# Side-chain replacements in a minibinder against Thermodesulfobium ArsR

## Starting design

The starting design is a helical, 90-residue minibinder directed at the regulatory protein ArsR from Thermodesulfobium.

Target sequence: MNLDQIIKISNALANDSRFKILQSISSNPKISCTEVIKALDITQPAVSHHLKILNDAGLIEINRKGQYGLCSLNNAVLEDYLKSIQKIFLKK

Starting binder sequence: GLDELLDEFFEDFAEVLDEESAREIVEIFREAVENGELENEDVYRRIDRIAEEAVAREAGGEEAERRLDAALNLIIYAGMKLFSYLDDNQ

The predicted pose of the binder on its target:
């Protein structure tokens, strides 16, 4: 994973609400956008903006199923990020 | 571009609500993007009210709750896509 992608993911994780959103998605695969709002009690535009940031970083995927956006964690991206951090800062 | 995104949103909202309400919602989103107000809660209160009134004209009980939940999902999804549009475009 290149440095630009590492920084993008790091920035996406550096917010209390985004971290909690990611925890909710990890615990509830295919959680809908309205369920995310209910879990965090934050405003609609704030949720939209946080989801955009997480999606742009590749940490989540949002897939339409009918009239719902269903969120899932991108395990491959997260795993690659963790390996990259280990290689850069932790010797083997 | 923006026009293509808004056309997609129109089709989504028209399916859940009705064509007149969908047009009003999409126009509010367009204005919010053009005026730099996509983070303004008042924009979303206006849109929520349109969705609530549209559903109330046509449904009640559990069906009304289902339609409003679907509309709220679409509103959040549309917001996300519009934030991406603003970030990605010149």

Binder helix 4 lies across the target's helices and strands, running from D69 at target T34 and Y68 to D87 at target K52. Helix 3 meets target T43, Q44 and P45, while helix 1 reaches target R64 and Q67. All structures and outcomes here are computed rather than measured. Each trial makes one or more replacements in the running best and is compared with it.

## Trial 1: D48K

There is reason to expect that D48K makes binding neither stronger nor weaker. In helix 3, D48 hydrogen-bonds to target Q44, which the longer, positive lysine only grazes. Binder L74 meanwhile gains contact with target Q67. The hydrogen bond appears dispensable or compensated here, and the starting design remains the running best.

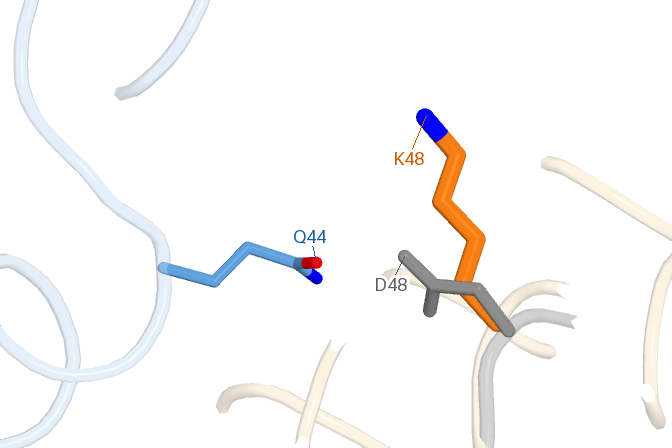
D48K near target Q44, with the old side chain in gray, the new one in orange and target residues in blue. Here and below, any dashes link polar atoms that lie close in one sampled model; the text follows the consensus of the predictions, so the two can differ.

## Trial 2: E39K

Per the model, E39K probably boosts affinity. Binder E39, in a loop, makes only glancing contact with target P45 and H49, whereas lysine rests against H49. Its long hydrocarbon stem may suit the histidine ring, although the charge reversal could also matter. Binder L74 again picks up target Q67. E39K is carried forward.

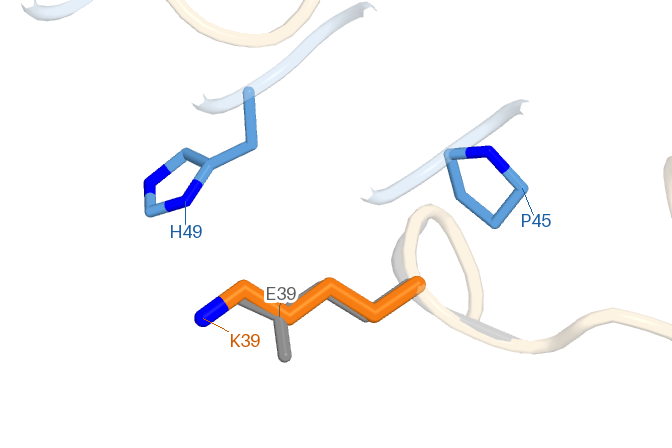
E39K with target P45 and H49.

## Trial 3: L74N

Introduced into this binder, L74N is predicted to impair binding. In helix 4, leucine's contact with target Q67 gives way to an asparagine hydrogen bond with target R64. Binder I76 gains contact with target Q44 and V47, but binder K39 loses target H49. In this setting, the new bond apparently does not repay the lost packing. L74 stays.

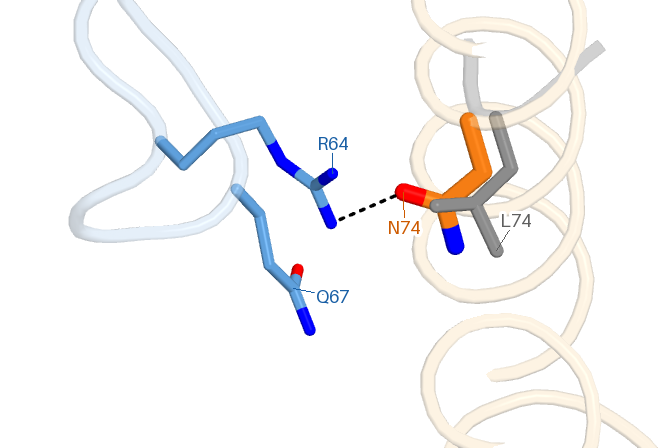
L74N with target R64 and Q67.

## Trial 4: D48N + A70V + M80F

With D48N + A70V + M80F, the running best is expected to be outperformed. N48 preserves the hydrogen bond to target Q44 without the charge. In helix 4, V70 brings more nonpolar bulk to target Q67 and Y68, which alanine already touched. F80 retains methionine's contacts with target L51, K52 and I62 and extends to N55.

Nearby, binder D69 gains a salt bridge to target K38, and both D69 and N73 form backbone hydrogen bonds with target T34. D69 loses its earlier bond to T34, N73 its bond to the target C33 backbone, and binder V16 its contact with target Q67. This trial cannot divide the credit among the replacements, and all three are carried forward.

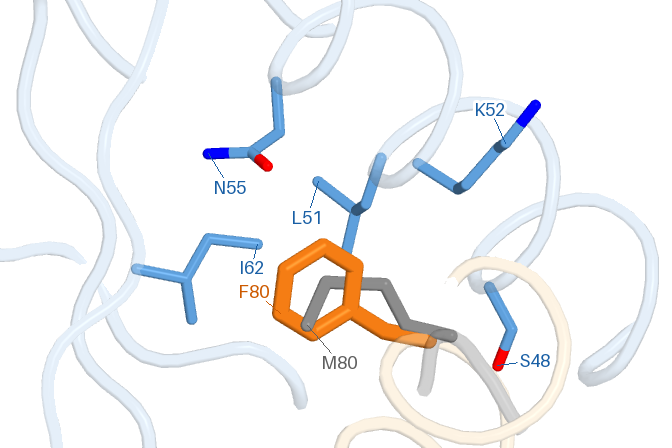
M80F with target S48, L51, K52, N55 and I62.

## Trial 5: D69E

The D69E variant is a weaker predicted binder than the running best. Glutamate keeps the packing and backbone hydrogen bond with target T34, but loses the salt bridge to target K38 and the hydrogen bond to target Y68. Binder N73 adds a bond to T34. Since the charge is unchanged, the extra methylene probably misplaces the carboxylate. D69 stays.

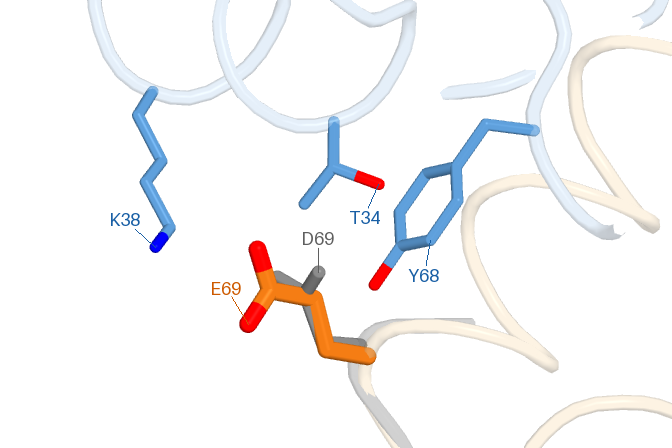
D69E with target T34, K38 and Y68.

## Trial 6: L74N

Swapping in L74N on the current background is modelled to strengthen binding. Leucine now only skims target R64 and Q67, as does asparagine. The gains lie elsewhere: binder E15 and R66 both hydrogen-bond to Q67, and E15 also lies against it. Unlike in trial 3, leucine has little packing to surrender, which may explain the different outcome. L74N joins the running best.

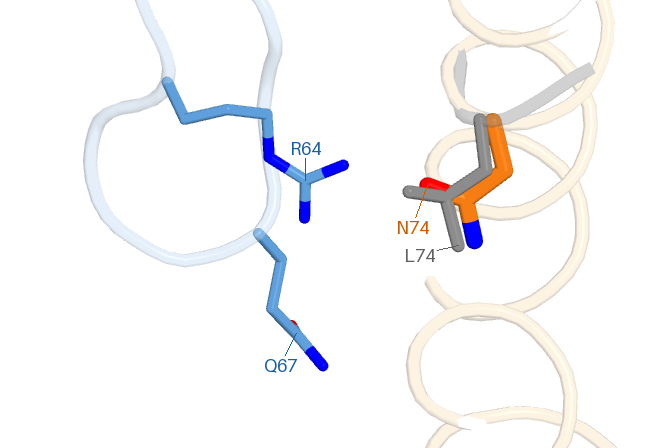
L74N beside target R64 and Q67.

## Trial 7: K39E + F80Y + K81E

K39E + F80Y + K81E can be expected to weaken binding. Restoring glutamate at binder position 39 leaves only marginal contact with target H49 and P45. Y80 keeps phenylalanine's contacts and adds a hydrogen bond to target N55, while neither residue at binder position 81 steadily touches the target. Binder E15 loses its bond to target Q67. Reversing the gain of trial 2 is a plausible cause, though it is not isolated here. The set is discarded.

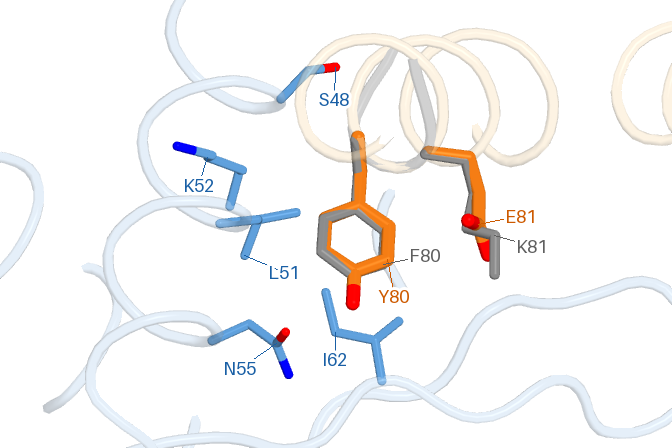
F80Y and K81E with target S48, L51, K52, N55 and I62.

## Trial 8: D69T

According to the model, D69T probably lowers affinity sharply. Threonine gives up aspartate's interactions with target T34, K38 and Y68 and merely brushes target S32. Binder N73 loses its bonds to target T34 and G69, and binder R66 its bond to target Q67, although binder I76 gains contact with target Q44. A neutral, branched side chain seems unable to support this polar network. D69 is retained.

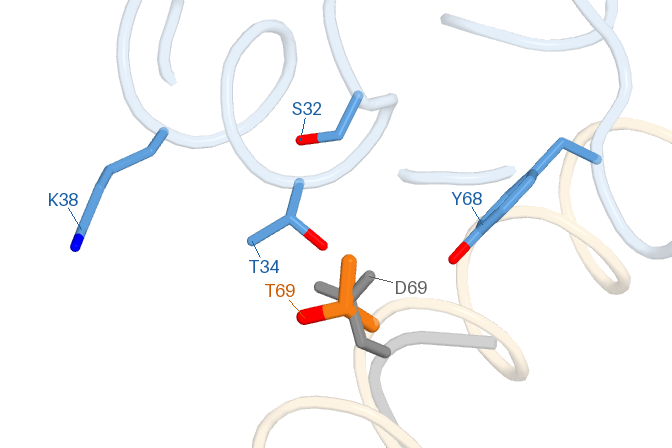
D69T with target S32, T34, K38 and Y68.

## Trial 9: D69Y + F83Q + D87H

In this binder, D69Y + F83Q + D87H is predicted to impair binding severely. The replacements remove the carboxylate paired with target K38, the ring lying against target S48, H49 and K52, and the carboxylate paired with K52. The variant cannot be placed reliably on the target, so its new contacts are unknown. Disturbing both ends of the helix 4 contact surface may be too much, but no single replacement can be blamed. None is kept.

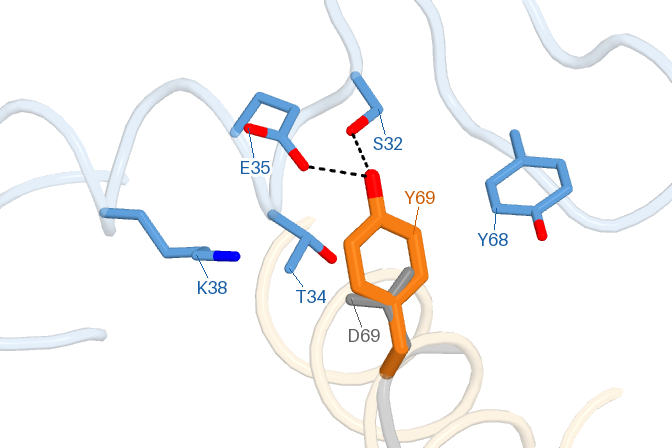
D69Y with target S32, T34, E35, K38 and Y68.

## Trial 10: N73Q

If N73Q is made, the running best is expected to remain by far the better binder. N73, in helix 4, has a backbone hydrogen bond with target T34, lies against target Y68 and bonds to the target G69 backbone. Glutamine keeps only the G69 bond and now touches target C33. Binder D69 exchanges its backbone bond with T34 for another hydrogen bond, and binder E15 and R66 lose contacts with target Q67. The longer amide probably disturbs a close fit, so N73 stays.

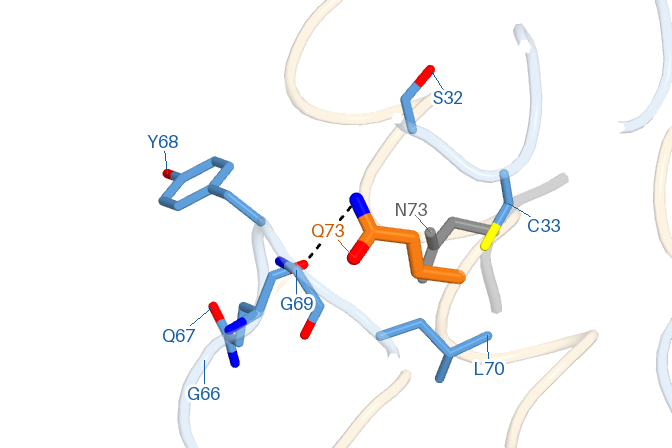
N73Q with target S32, C33, Y68, G69 and neighboring residues.

## Trial 11: E41M + N48R + F80M

The E41M + N48R + F80M variant is computed to bind far more weakly than the running best. In helix 3, M41 adds target P45 to the existing contact with target T43, while R48 forfeits the hydrogen bond to target Q44. M80 no longer reaches target N55. Either loss could contribute, and the set is not adopted.

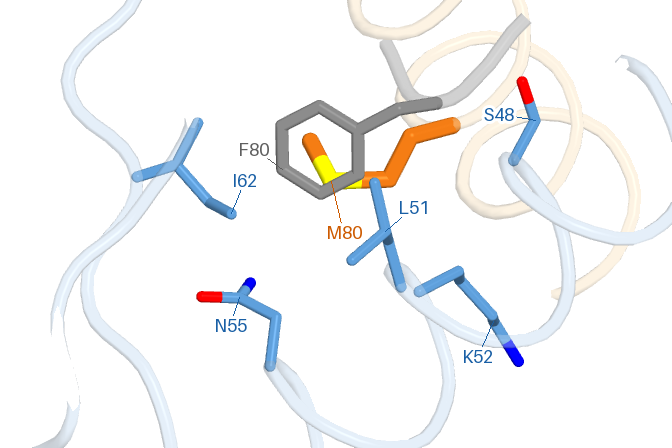
F80M with target S48, L51, K52, N55 and I62.

## Trial 12: N48Q

Swapping in N48Q should, by prediction, leave a weaker binder. Both amides hydrogen-bond to target Q44, so the contacts do not explain the decline. Length alone is also an incomplete explanation, since lysine was tolerated here in the starting design. N48 is kept.

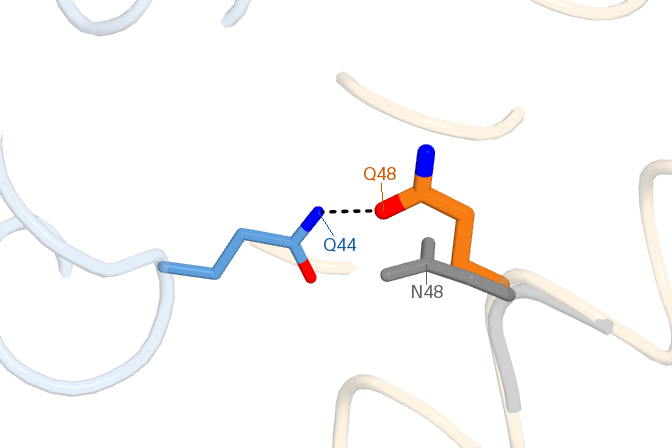
N48Q with target Q44.

## Trial 13: F80Y

There is reason to expect that F80Y leaves binding about the same. Tyrosine preserves the ring contacts with target L51, K52, N55 and I62, and its hydroxyl can account for an added hydrogen bond to N55. That bond may only offset the cost of removing the hydroxyl from water. The decline in trial 7 therefore more likely involves K39E or K81E. F80 stays.

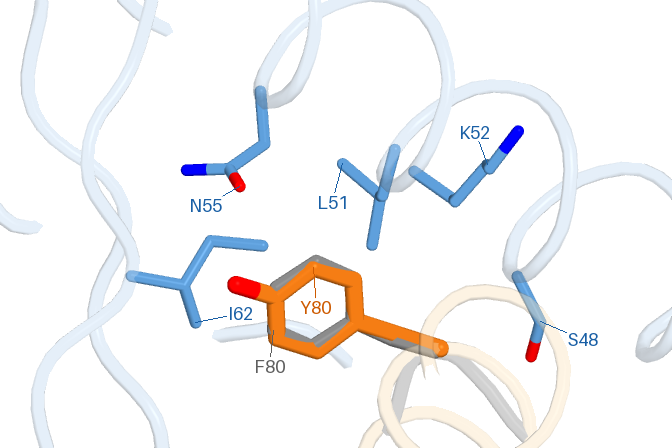
F80Y with target S48, L51, K52, N55 and I62.

## Trial 14: V70T

The model indicates that V70T probably causes a large loss of affinity. Threonine resembles valine in shape, keeps the contacts with target Q67 and Y68, and adds a hydrogen bond to Y68. Binder R66, however, loses its bond to Q67. This position seems to prefer a nonpolar group against the tyrosine, even when a hydroxyl finds a partner. V70 is retained.

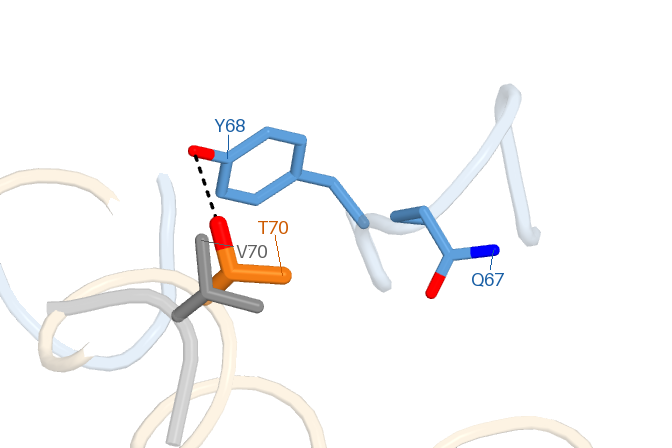
V70T with target Q67 and Y68.

## Trial 15: D69M

Introducing D69M is predicted to impair binding greatly. Methionine has only fleeting contact with target T34 and Y68 and cannot form a salt bridge with target K38. Binder E15 also loses its hold on target Q67. Together with the other variants at this position, this suggests that both aspartate's charge and its short reach matter. D69 stays.

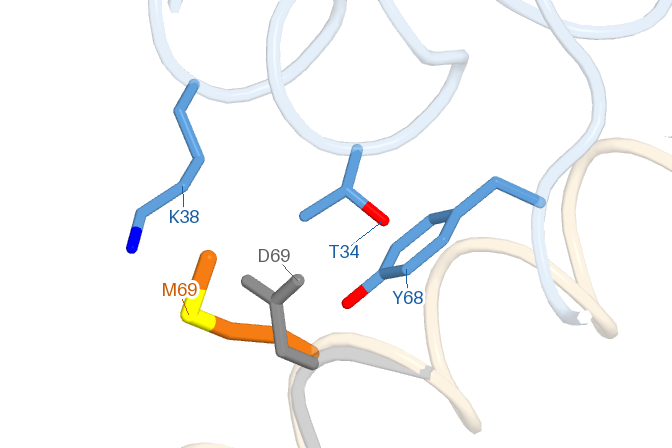
D69M with target T34, K38 and Y68.

## Trial 16: F80M

With F80M alone, the running best is expected to keep a wide lead. Methionine still meets target L51, K52 and I62 but loses target N55. A broad, rigid ring probably covers this patch better than a flexible chain, consistent with the tolerance for tyrosine. This result supports a role for M80F in trial 4 and could by itself account for trial 11. F80 is kept.

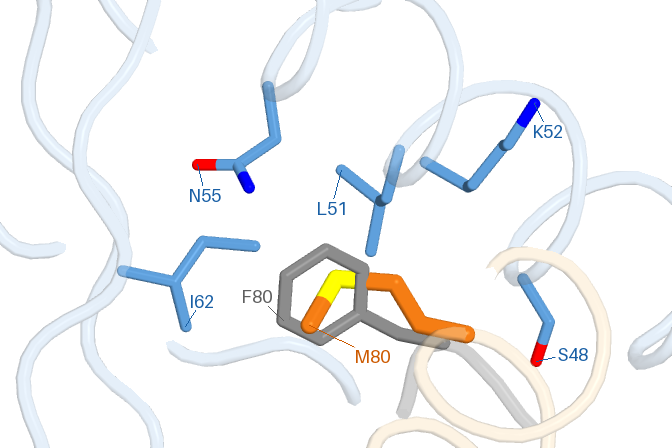
F80M among target S48, L51, K52, N55 and I62.

## Trial 17: S84Q

The S84Q variant is about equal to the running best in predicted binding. In helix 4, serine scarcely reaches target K52, while the longer glutamine hydrogen-bonds to target N55. As with F80Y, a bond to N55 brings no clear benefit, perhaps because water serves as well. S84 stays.

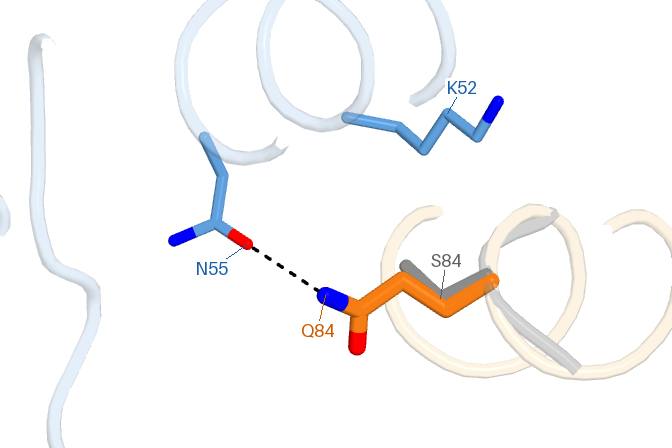
S84Q with target K52 and N55.

## Final design

The overall best is the design from trial 6, carrying E39K + D48N + A70V + L74N + M80F. Its interface is modelled with confidence, and it is predicted to bind far better than the starting design.

Final binder sequence: GLDELLDEFFEDFAEVLDEESAREIVEIFREAVENGELKNEDVYRRINRIAEEAVAREAGGEEAERRLDVALNNIIYAGFKLFSYLDDNQ

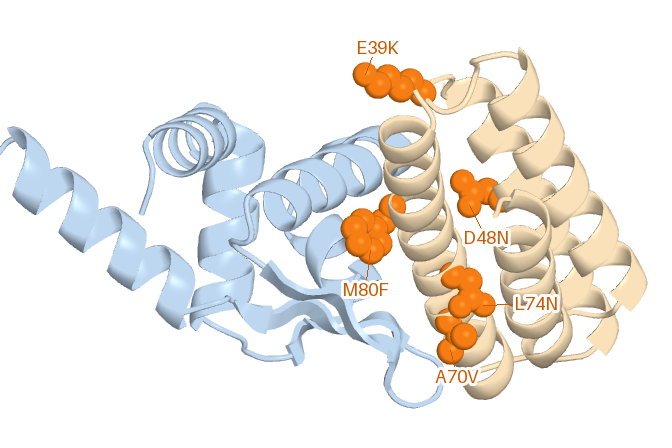
The final complex, with the target in pale blue, the binder in pale orange and side chains that differ from the start as orange spheres.

## What the target wants from a binder

The predictions favor an interface carried by binder helix 4, with short polar side chains beside nonpolar packing. Binder position 69 needs aspartate to engage target T34, K38 and Y68, and position 73 prefers asparagine against target T34, Y68 and G69. Position 70 favors nonpolar valine against target Q67 and Y68. Position 80 favors an aromatic ring, phenylalanine or tyrosine, over target L51, K52, N55 and I62.

Lysine at binder position 39 is favored beside target H49, and asparagine over glutamine at position 48. Asparagine at position 74 helps only in the later background, where binder E15 and R66 bond to target Q67. Binder D12, Y44, L72, I76, Y77, F83 and D87 also contact the target, but none is tested alone.

The predictions argue against lengthening binder residues 69 or 73, removing the charge at 69, placing a hydroxyl at 70 or giving up the ring at 80. An extra hydrogen bond is not enough to justify a replacement: those added to target N55 bring no clear gain, and the one added by T70 accompanies a large loss in predicted binding.